Q: The target is ATPase P from Pandoraea: MLYIDIPGFGELSLEHIVLDFNGTLGRNGVVLPGVTPLLHVLSRDALLHVVAGDVYGDIAERAKDLPVHLVSLHGAEQGVMKADYVRHLGAPRVAAIGNGRNDVDMFNAARLSIAVIGHEGAASEAIAAADIVTSLIHSALKLFLYPDRAVATLATATSQPLMNRNMLD

The starting minibinder is: DDDDDDDDEVVDEDDPDFRRRFLRRYERILRRALRSPGDGRFSGPITFTRKSGRTQRYTIRPSRAVLRRNRRQIRRALRRR

Folding the sequences together gives this model.
């Protein structure tokens, strides 16, 4: 479980991270360089789920060595399906990461949402719906390794003075 | 061990217990995958019905890396209500 206390935004207890594959985790069906080591580190504290619209054999083959659950979506309105999956896992304990218009519904459902502006860009509606926007998937994943970055981005006027964090920190 | 009931279970998003029912089915998928670690089987489809009455299906495939390393973590997360 990943714990993050963000003054003004709330306490996060994240059991799951749900990631869209195309345009977010990978490019042209291939996982971006440097992503796999970050997924292995995060998998120690959270369950990782990669959602993809159709299960083509190449996506399953490319994901087989990643420490993830491959979630294949079959049917129309895949954006709604992503949001339902987040809800099925327990939305208050889920972080969602994506870049597209079909990620907006899961962003609205998840406790924490991160829009990634990758090589294919990000939809303006996804950016508007997300809690955090990053320029790369690596930066999004590193928010969980360095939670002070999420605090710095999302905290509002704190209800506690900075001195309550101890000057010895 | 074939379990045709898992492939066709309908999960209604308006069911007040749908999260718990989904997680129980998810645990069954993981247990089946753990019983056959060398055969490459990962998942069965989970079918759910939206208010519109349309059937949409998803298949969950846990990777071998997940199954080998994180069994206790997976079970703990799935016990949450």
């Amino acid at each position: 479980m990943l714990y993050i206390d963000i003054p003004g935004f709330g306490e996060l207890s994240l059991e799951h991270i749900v990631l869209d594959f195309n345009g977010t985790l990978g490019r042209n069906g291939v996982v971006l360089p440097g992503v796999t080591p970050l997924l292995h580190v995060l998998s120690r504290d959270a369950l990782l789920h990669v959602v993809a619209g159709d299960v083509y054999g190449d996506i399953a083959e490319r994901a087989k060595d990643l420490p993830v659950h491959l979630v294949s979506l079959h049917g129309a309105e895949q954006g709604v399906m992503k949001a339902d999956y987040v809800r099925h896992l327990g939305a208050p304990r889920v972080a969602a990461i994506g870049n597209g218009r079909n990620d907006v519904d899961m962003f609205n459902a998840a406790r924490l949402s991160i829009a990634v502006i990758g090589h294919e860009g990000a939809a303006s509606e996804a950016i508007a719906a997300a809690d955090i926007v990053t320029s790369l998937i690596h930066s999004a994943l590193k928010l969980f390794l360095y939670p002070d970055r999420a605090v710095a981005t999302l905290a509002t006027a704190t209800s506690q003075p900075l001195m309550n964090r101890n000057m010895l920190d | 061990d074939d379990d045709d009931d898992d492939d066709d279970e309908v999960v209604d998003e308006d069911d007040p217990d749908f999260r718990r029912r989904f997680l129980r089915r998810y645990e069954r998928i993981l247990r089946r995958a753990l019983r056959s670690p060398g055969d490459g089987r990962f998942s069965g489809p989970i079918t759910f019905t939206r208010k519109s009455g349309r059937t949409q299906r998803y298949t969950i495939r846990p990777s071998r890396a997940v199954l080998r390393r994180n069994r206790r973590q997976i079970r703990r997360a799935l016990r949450r209500r």

A: All structures and binding effects here are model predictions, not experimental findings.

Q: The first step gives the binder leucine in place of Tyr58 and methionine in place of Gln73. Would dropping this variant mean missing a better binder?

A: No, predicted binding declines sharply. Tyr58, on the binder's second strand, lies against target Leu73, Met81 and Tyr85, while Gln73, on its second helix, hydrogen-bonds to target Asp45's backbone. The variant has no reliable placement, and either change could be responsible.

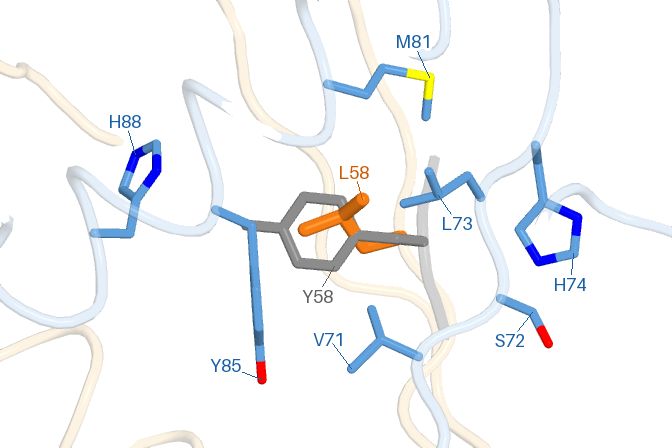
Leucine in place of Tyr58 near target Met81 and Tyr85, with old side chains gray, new ones orange and target residues blue. These views use one predicted model apiece and draw its polar contacts as dashes; the text follows the consensus of the predictions, so the two can differ.

Q: Would you keep a variant with lysine in place of Arg19 and glutamine in place of Phe22?

A: Drop it; predicted binding suffers badly. In the binder's first helix, Arg19 hydrogen-bonds to target Leu89's backbone and Phe22 grazes target Tyr85 and Leu89. No convincing complex forms, perhaps because lysine has less reach or glutamine is too polar.

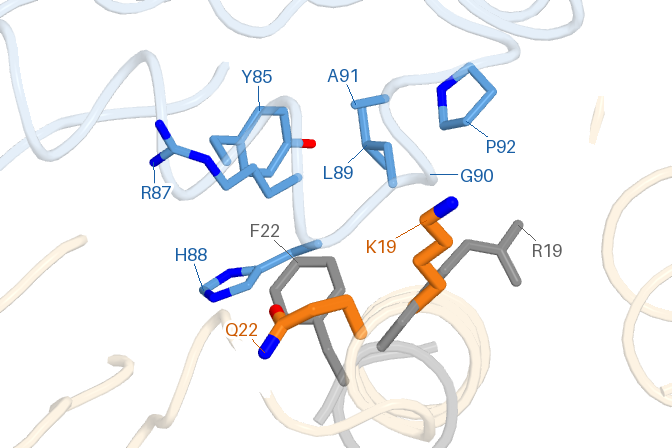
Lysine in place of Arg19 and glutamine in place of Phe22, overlaid on the earlier pose near target Tyr85 and Leu89.

Q: Would isoleucine in place of Phe18 and glutamine in place of Arg69 improve the working design?

A: Yes, a predicted improvement, and both carry forward. Isoleucine, in the first helix, still rests on target His88. Glutamine, in the second, gives up a hydrogen bond to target Ser43. Elsewhere, binder Tyr26 gains hydrogen bonds to target His49 and Tyr85, and Arg19 to target His88's backbone. Those may help, but neither change is tested alone.

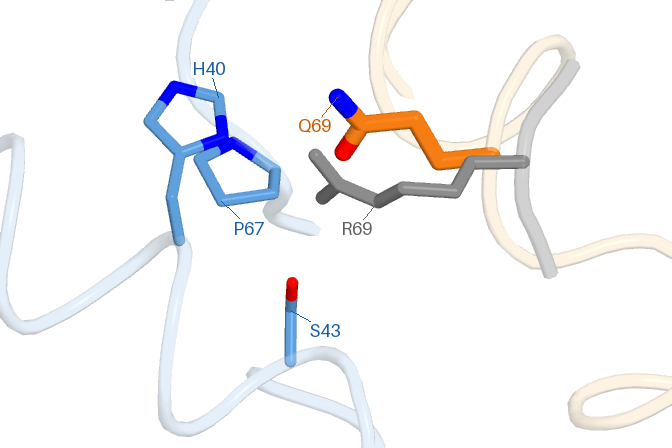
Glutamine in place of Arg69 near target His40, Ser43 and Pro67.

Q: Does valine in place of Pro62 strengthen, weaken or preserve binding?

A: It strengthens it, by this estimate, and joins the working design. In the second strand, proline only brushes target Val68 and His69, whereas valine packs against His69. Valine also suits strand geometry, which may contribute.

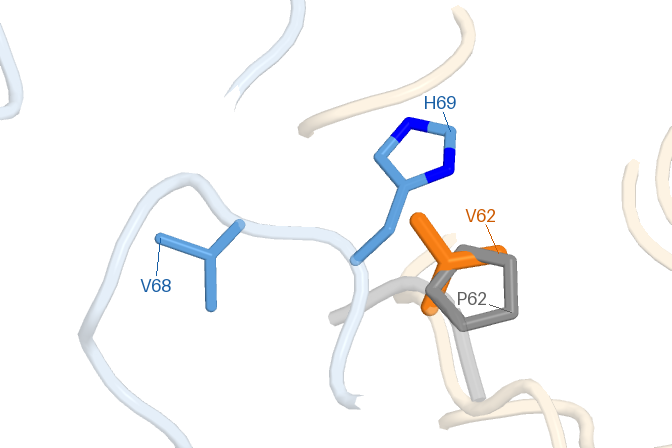
Valine in place of Pro62 beside target Val68 and His69.

Q: Would valine in place of Arg80 make the binder worse or better?

A: Neither, in the prediction, so arginine stays. This residue in the binder's tail forms a salt bridge with target Glu15 but also sits near the positive target Arg93. Valine loses both interactions, which may roughly cancel.

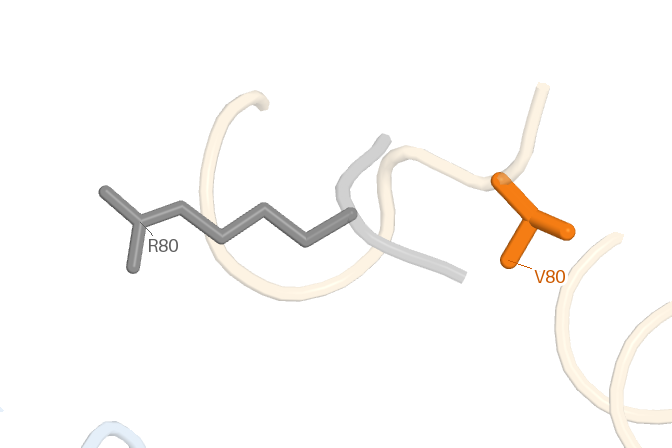
Valine in place of Arg80, with the old binder overlaid on the new pose.

Q: Do valine in place of Gln56 and serine in place of Asn70 reduce the binder's hold?

A: No, the modelled hold is about the same, and neither is adopted. Second-strand valine loses a hydrogen bond to target Asp84 and only skims target Met81. Second-helix serine trades a hydrogen bond to target Ser43's backbone for one to target His69, possibly compensating.

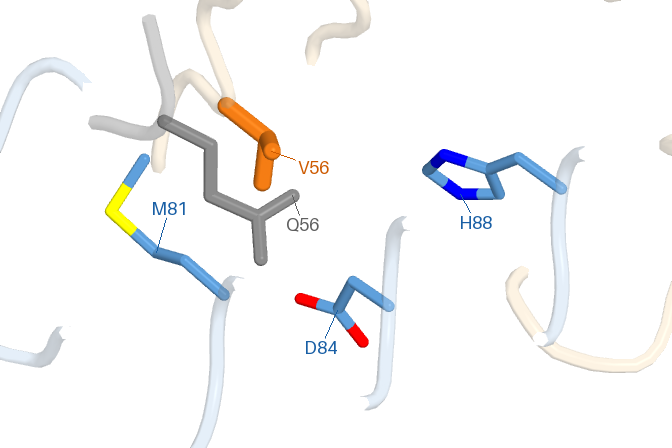
Valine in place of Gln56 near target Met81 and Asp84.

Q: Would discarding a variant with lysine in place of Ile60 and alanine in place of Arg80 cost us a better binder?

A: No, predicted binding falls steeply, with no dependable pose. Second-strand Ile60 rests on target Val71. Since Arg80 can be replaced by valine, the likelier cause is putting a charge into that hydrophobic contact.

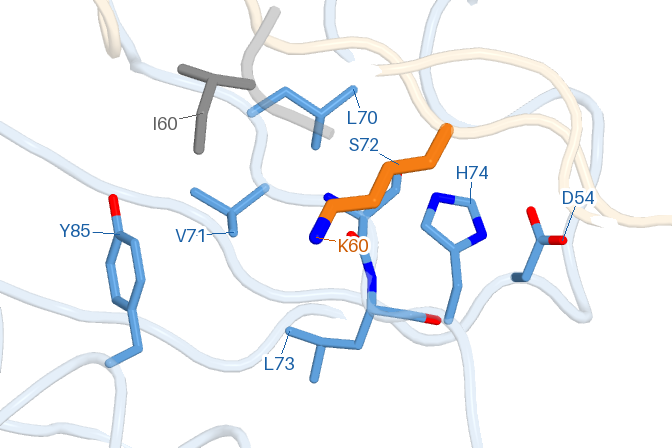
Lysine in place of Ile60, overlaid on the earlier pose near target Val71.

Q: Keep or drop tyrosine in place of Phe22?

A: Drop it; predicted binding suffers. Phe22 now packs against target Tyr85 and His88. Tyrosine keeps both contacts and hydrogen-bonds to Tyr85, but binder Tyr26 loses its own bond to that residue, and Arg19 leaves His88. The added hydroxyl may disturb its neighbours more than it helps.

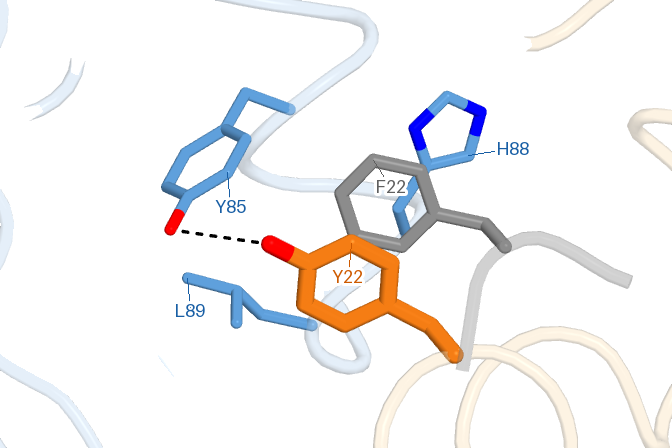
Tyrosine in place of Phe22 beside target Tyr85, His88 and Leu89.

Q: Would valine in place of Phe22 and lysine in place of Arg80 improve the working design?

A: No, a predicted setback. Valine loses the ring's packing on target Tyr85, and binder Ile18 and Arg19 slip off target His88. Lysine loses the salt bridge to target Glu15, but that seems dispensable, so the smaller side chain at 22 is the main suspect.

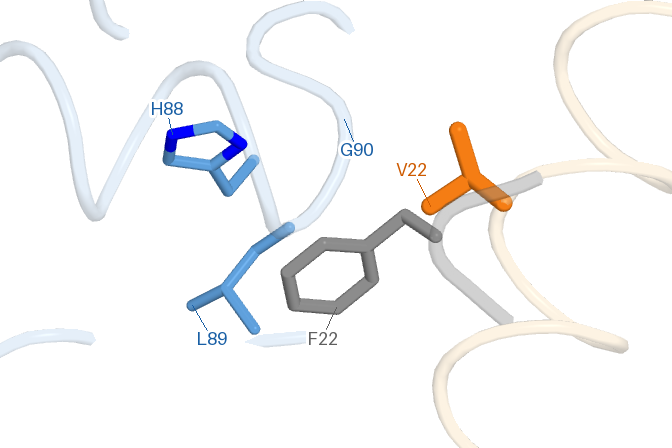
Valine in place of Phe22 near target His88 and Leu89, with the old binder overlaid on the new pose.

Q: What is your estimate for leucine in place of Tyr58 with glutamine in place of Arg81?

A: It greatly weakens predicted binding. Leucine still touches target Val71 and Tyr85, but loses target Leu73 and Met81, including a hydrogen bond to Met81's backbone. Neither residue at the binder's last position makes lasting contact. Both variants with Leu58 fare badly, suggesting this site needs tyrosine's reach and perhaps its hydroxyl.

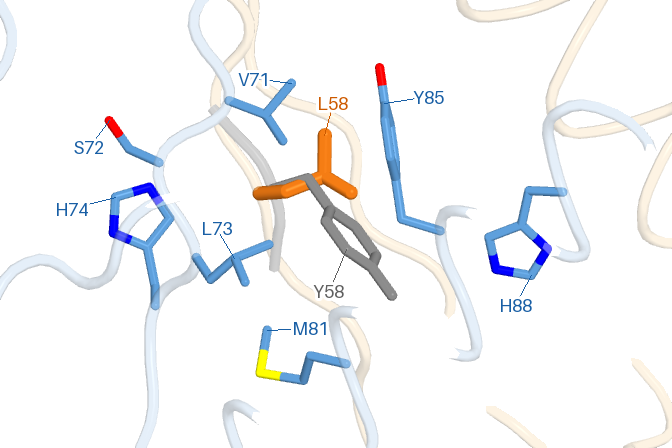
Leucine in place of Tyr58 among target Val71, Leu73, Met81 and Tyr85.

Q: Would glycine in place of Phe22 and phenylalanine in place of Leu67 make binding worse or better?

A: Much worse, the model predicts. Glycine removes the ring from target Tyr85 and His88 and may loosen the first helix; binder Ile18 and Arg19 again lose His88. Second-helix Leu67 only grazes target His69, and phenylalanine makes no lasting contact. Position 22 is the likelier cause, though not isolated.

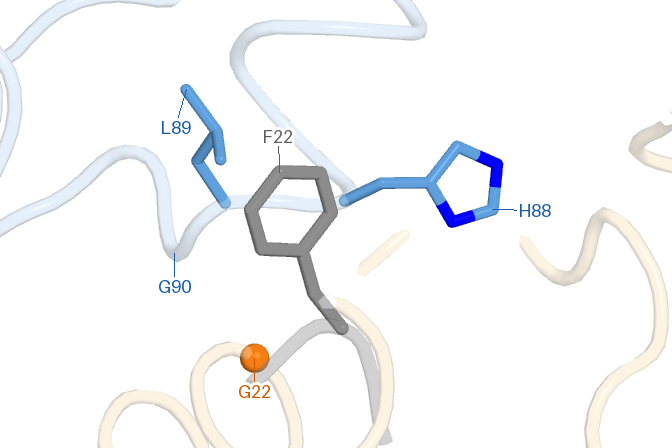
Glycine in place of Phe22 near target His88 and Leu89, with the old binder overlaid on the new pose.

Q: Do tyrosine in place of Arg50 and methionine in place of Arg76 loosen the hold?

A: No, the predicted hold barely moves, and the working design stands. First-strand tyrosine gives up a salt bridge to target Asp84, which therefore looks nonessential. In the second helix, position 76 swaps a faint contact with target Met1 for one with target Glu15.

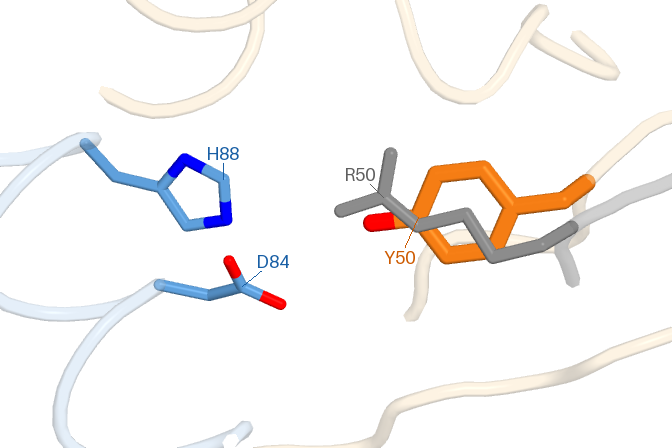
Tyrosine in place of Arg50 near target Asp84 and His88.

Q: Would passing over threonine in place of Arg61 and isoleucine in place of Leu78 mean missing a better binder?

A: Yes, predicted binding improves, so both carry forward. Threonine, which favors strands, loses contact with target Ala60 but keeps the backbone pairing with target Leu70. In the second helix, isoleucine packs on target Leu47, where leucine has no steady contact. Either could account for the gain.

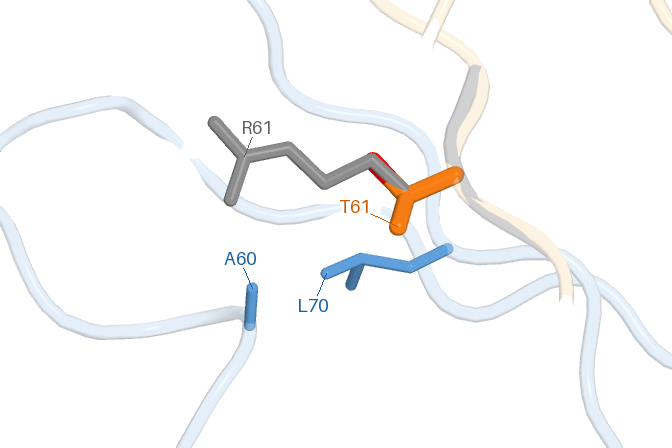
Threonine in place of Arg61 near target Ala60 and Leu70.

Q: Keep or drop serine in place of Tyr26 with isoleucine in place of Gln56?

A: Drop it; predicted binding suffers heavily. First-helix Tyr26 hydrogen-bonds to target His69 and packs against it and target Tyr85; serine reaches neither. Isoleucine loses contact with target Met81, but the similar valine is tolerated there, which points toward the missing tyrosine.

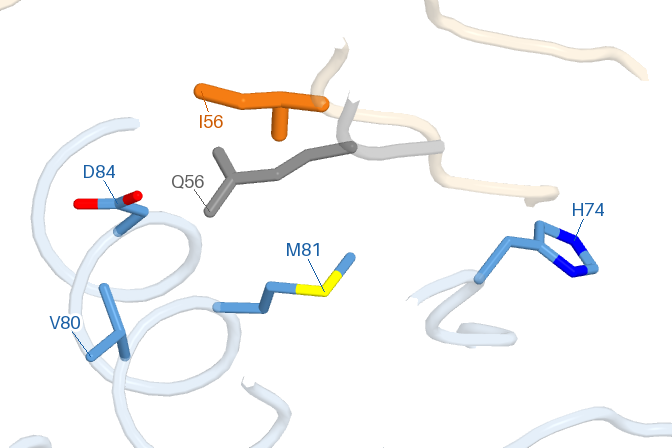
Isoleucine in place of Gln56 near target Met81 and Asp84.

Q: Would glutamine in place of Glu13 and valine in place of Gln56 improve the working design?

A: No, the predicted move is sideways, and neither is kept. Loop residue 13 goes from no steady contact to brushing target Asp84, and valine preserves the packing on target Met81.

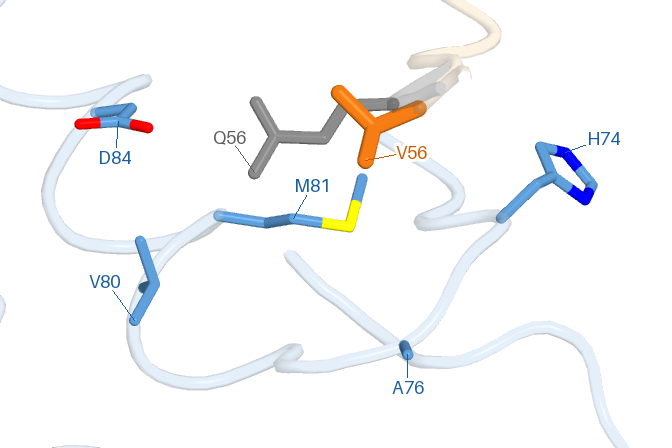
Valine in place of Gln56 near target Met81 and Asp84.

Q: Which design is best overall?

A: The one carrying Ile18, Thr61, Val62, Gln69 and Ile78, predicted to bind far better than the start: DDDDDDDDEVVDEDDPDIRRRFLRRYERILRRALRSPGDGRFSGPITFTRKSGRTQRYTITVSRAVLRQNRRQIRRAIRRR

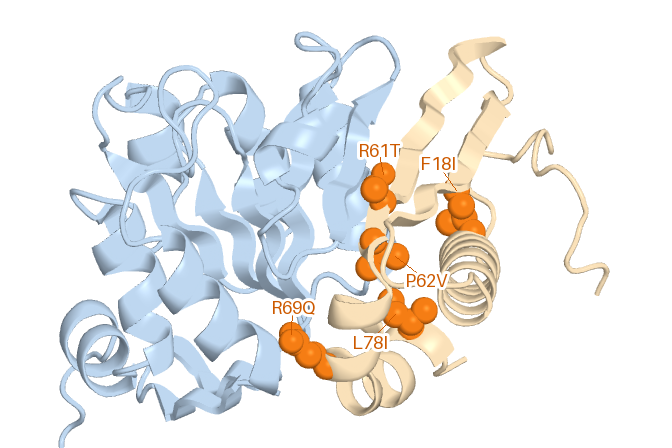
The final complex, with the target pale blue, the binder pale orange and changed side chains as orange spheres.

Q: What does this target want from a binder?

A: The predictions favor a strand whose residues 57, 59 and 61 pair through their backbones with target His74, Ser72 and Leu70. Along it, they favor tyrosine at 58 reaching target Met81 and Tyr85, a hydrophobic residue at 60 on target Val71, and valine at 62 against target His69.

From the first helix, they favor phenylalanine at 22 on target Tyr85 and His88, and tyrosine at 26 spanning target His69 and Tyr85. Hydrophobic contact from position 78 to target Leu47 may help too. Position 56 is tolerant, and the salt bridges from 50 and 80 appear optional. The predictions argue against shrinking the aromatics at 22, 26 and 58, adding a hydroxyl at 22, or placing a charge at 60.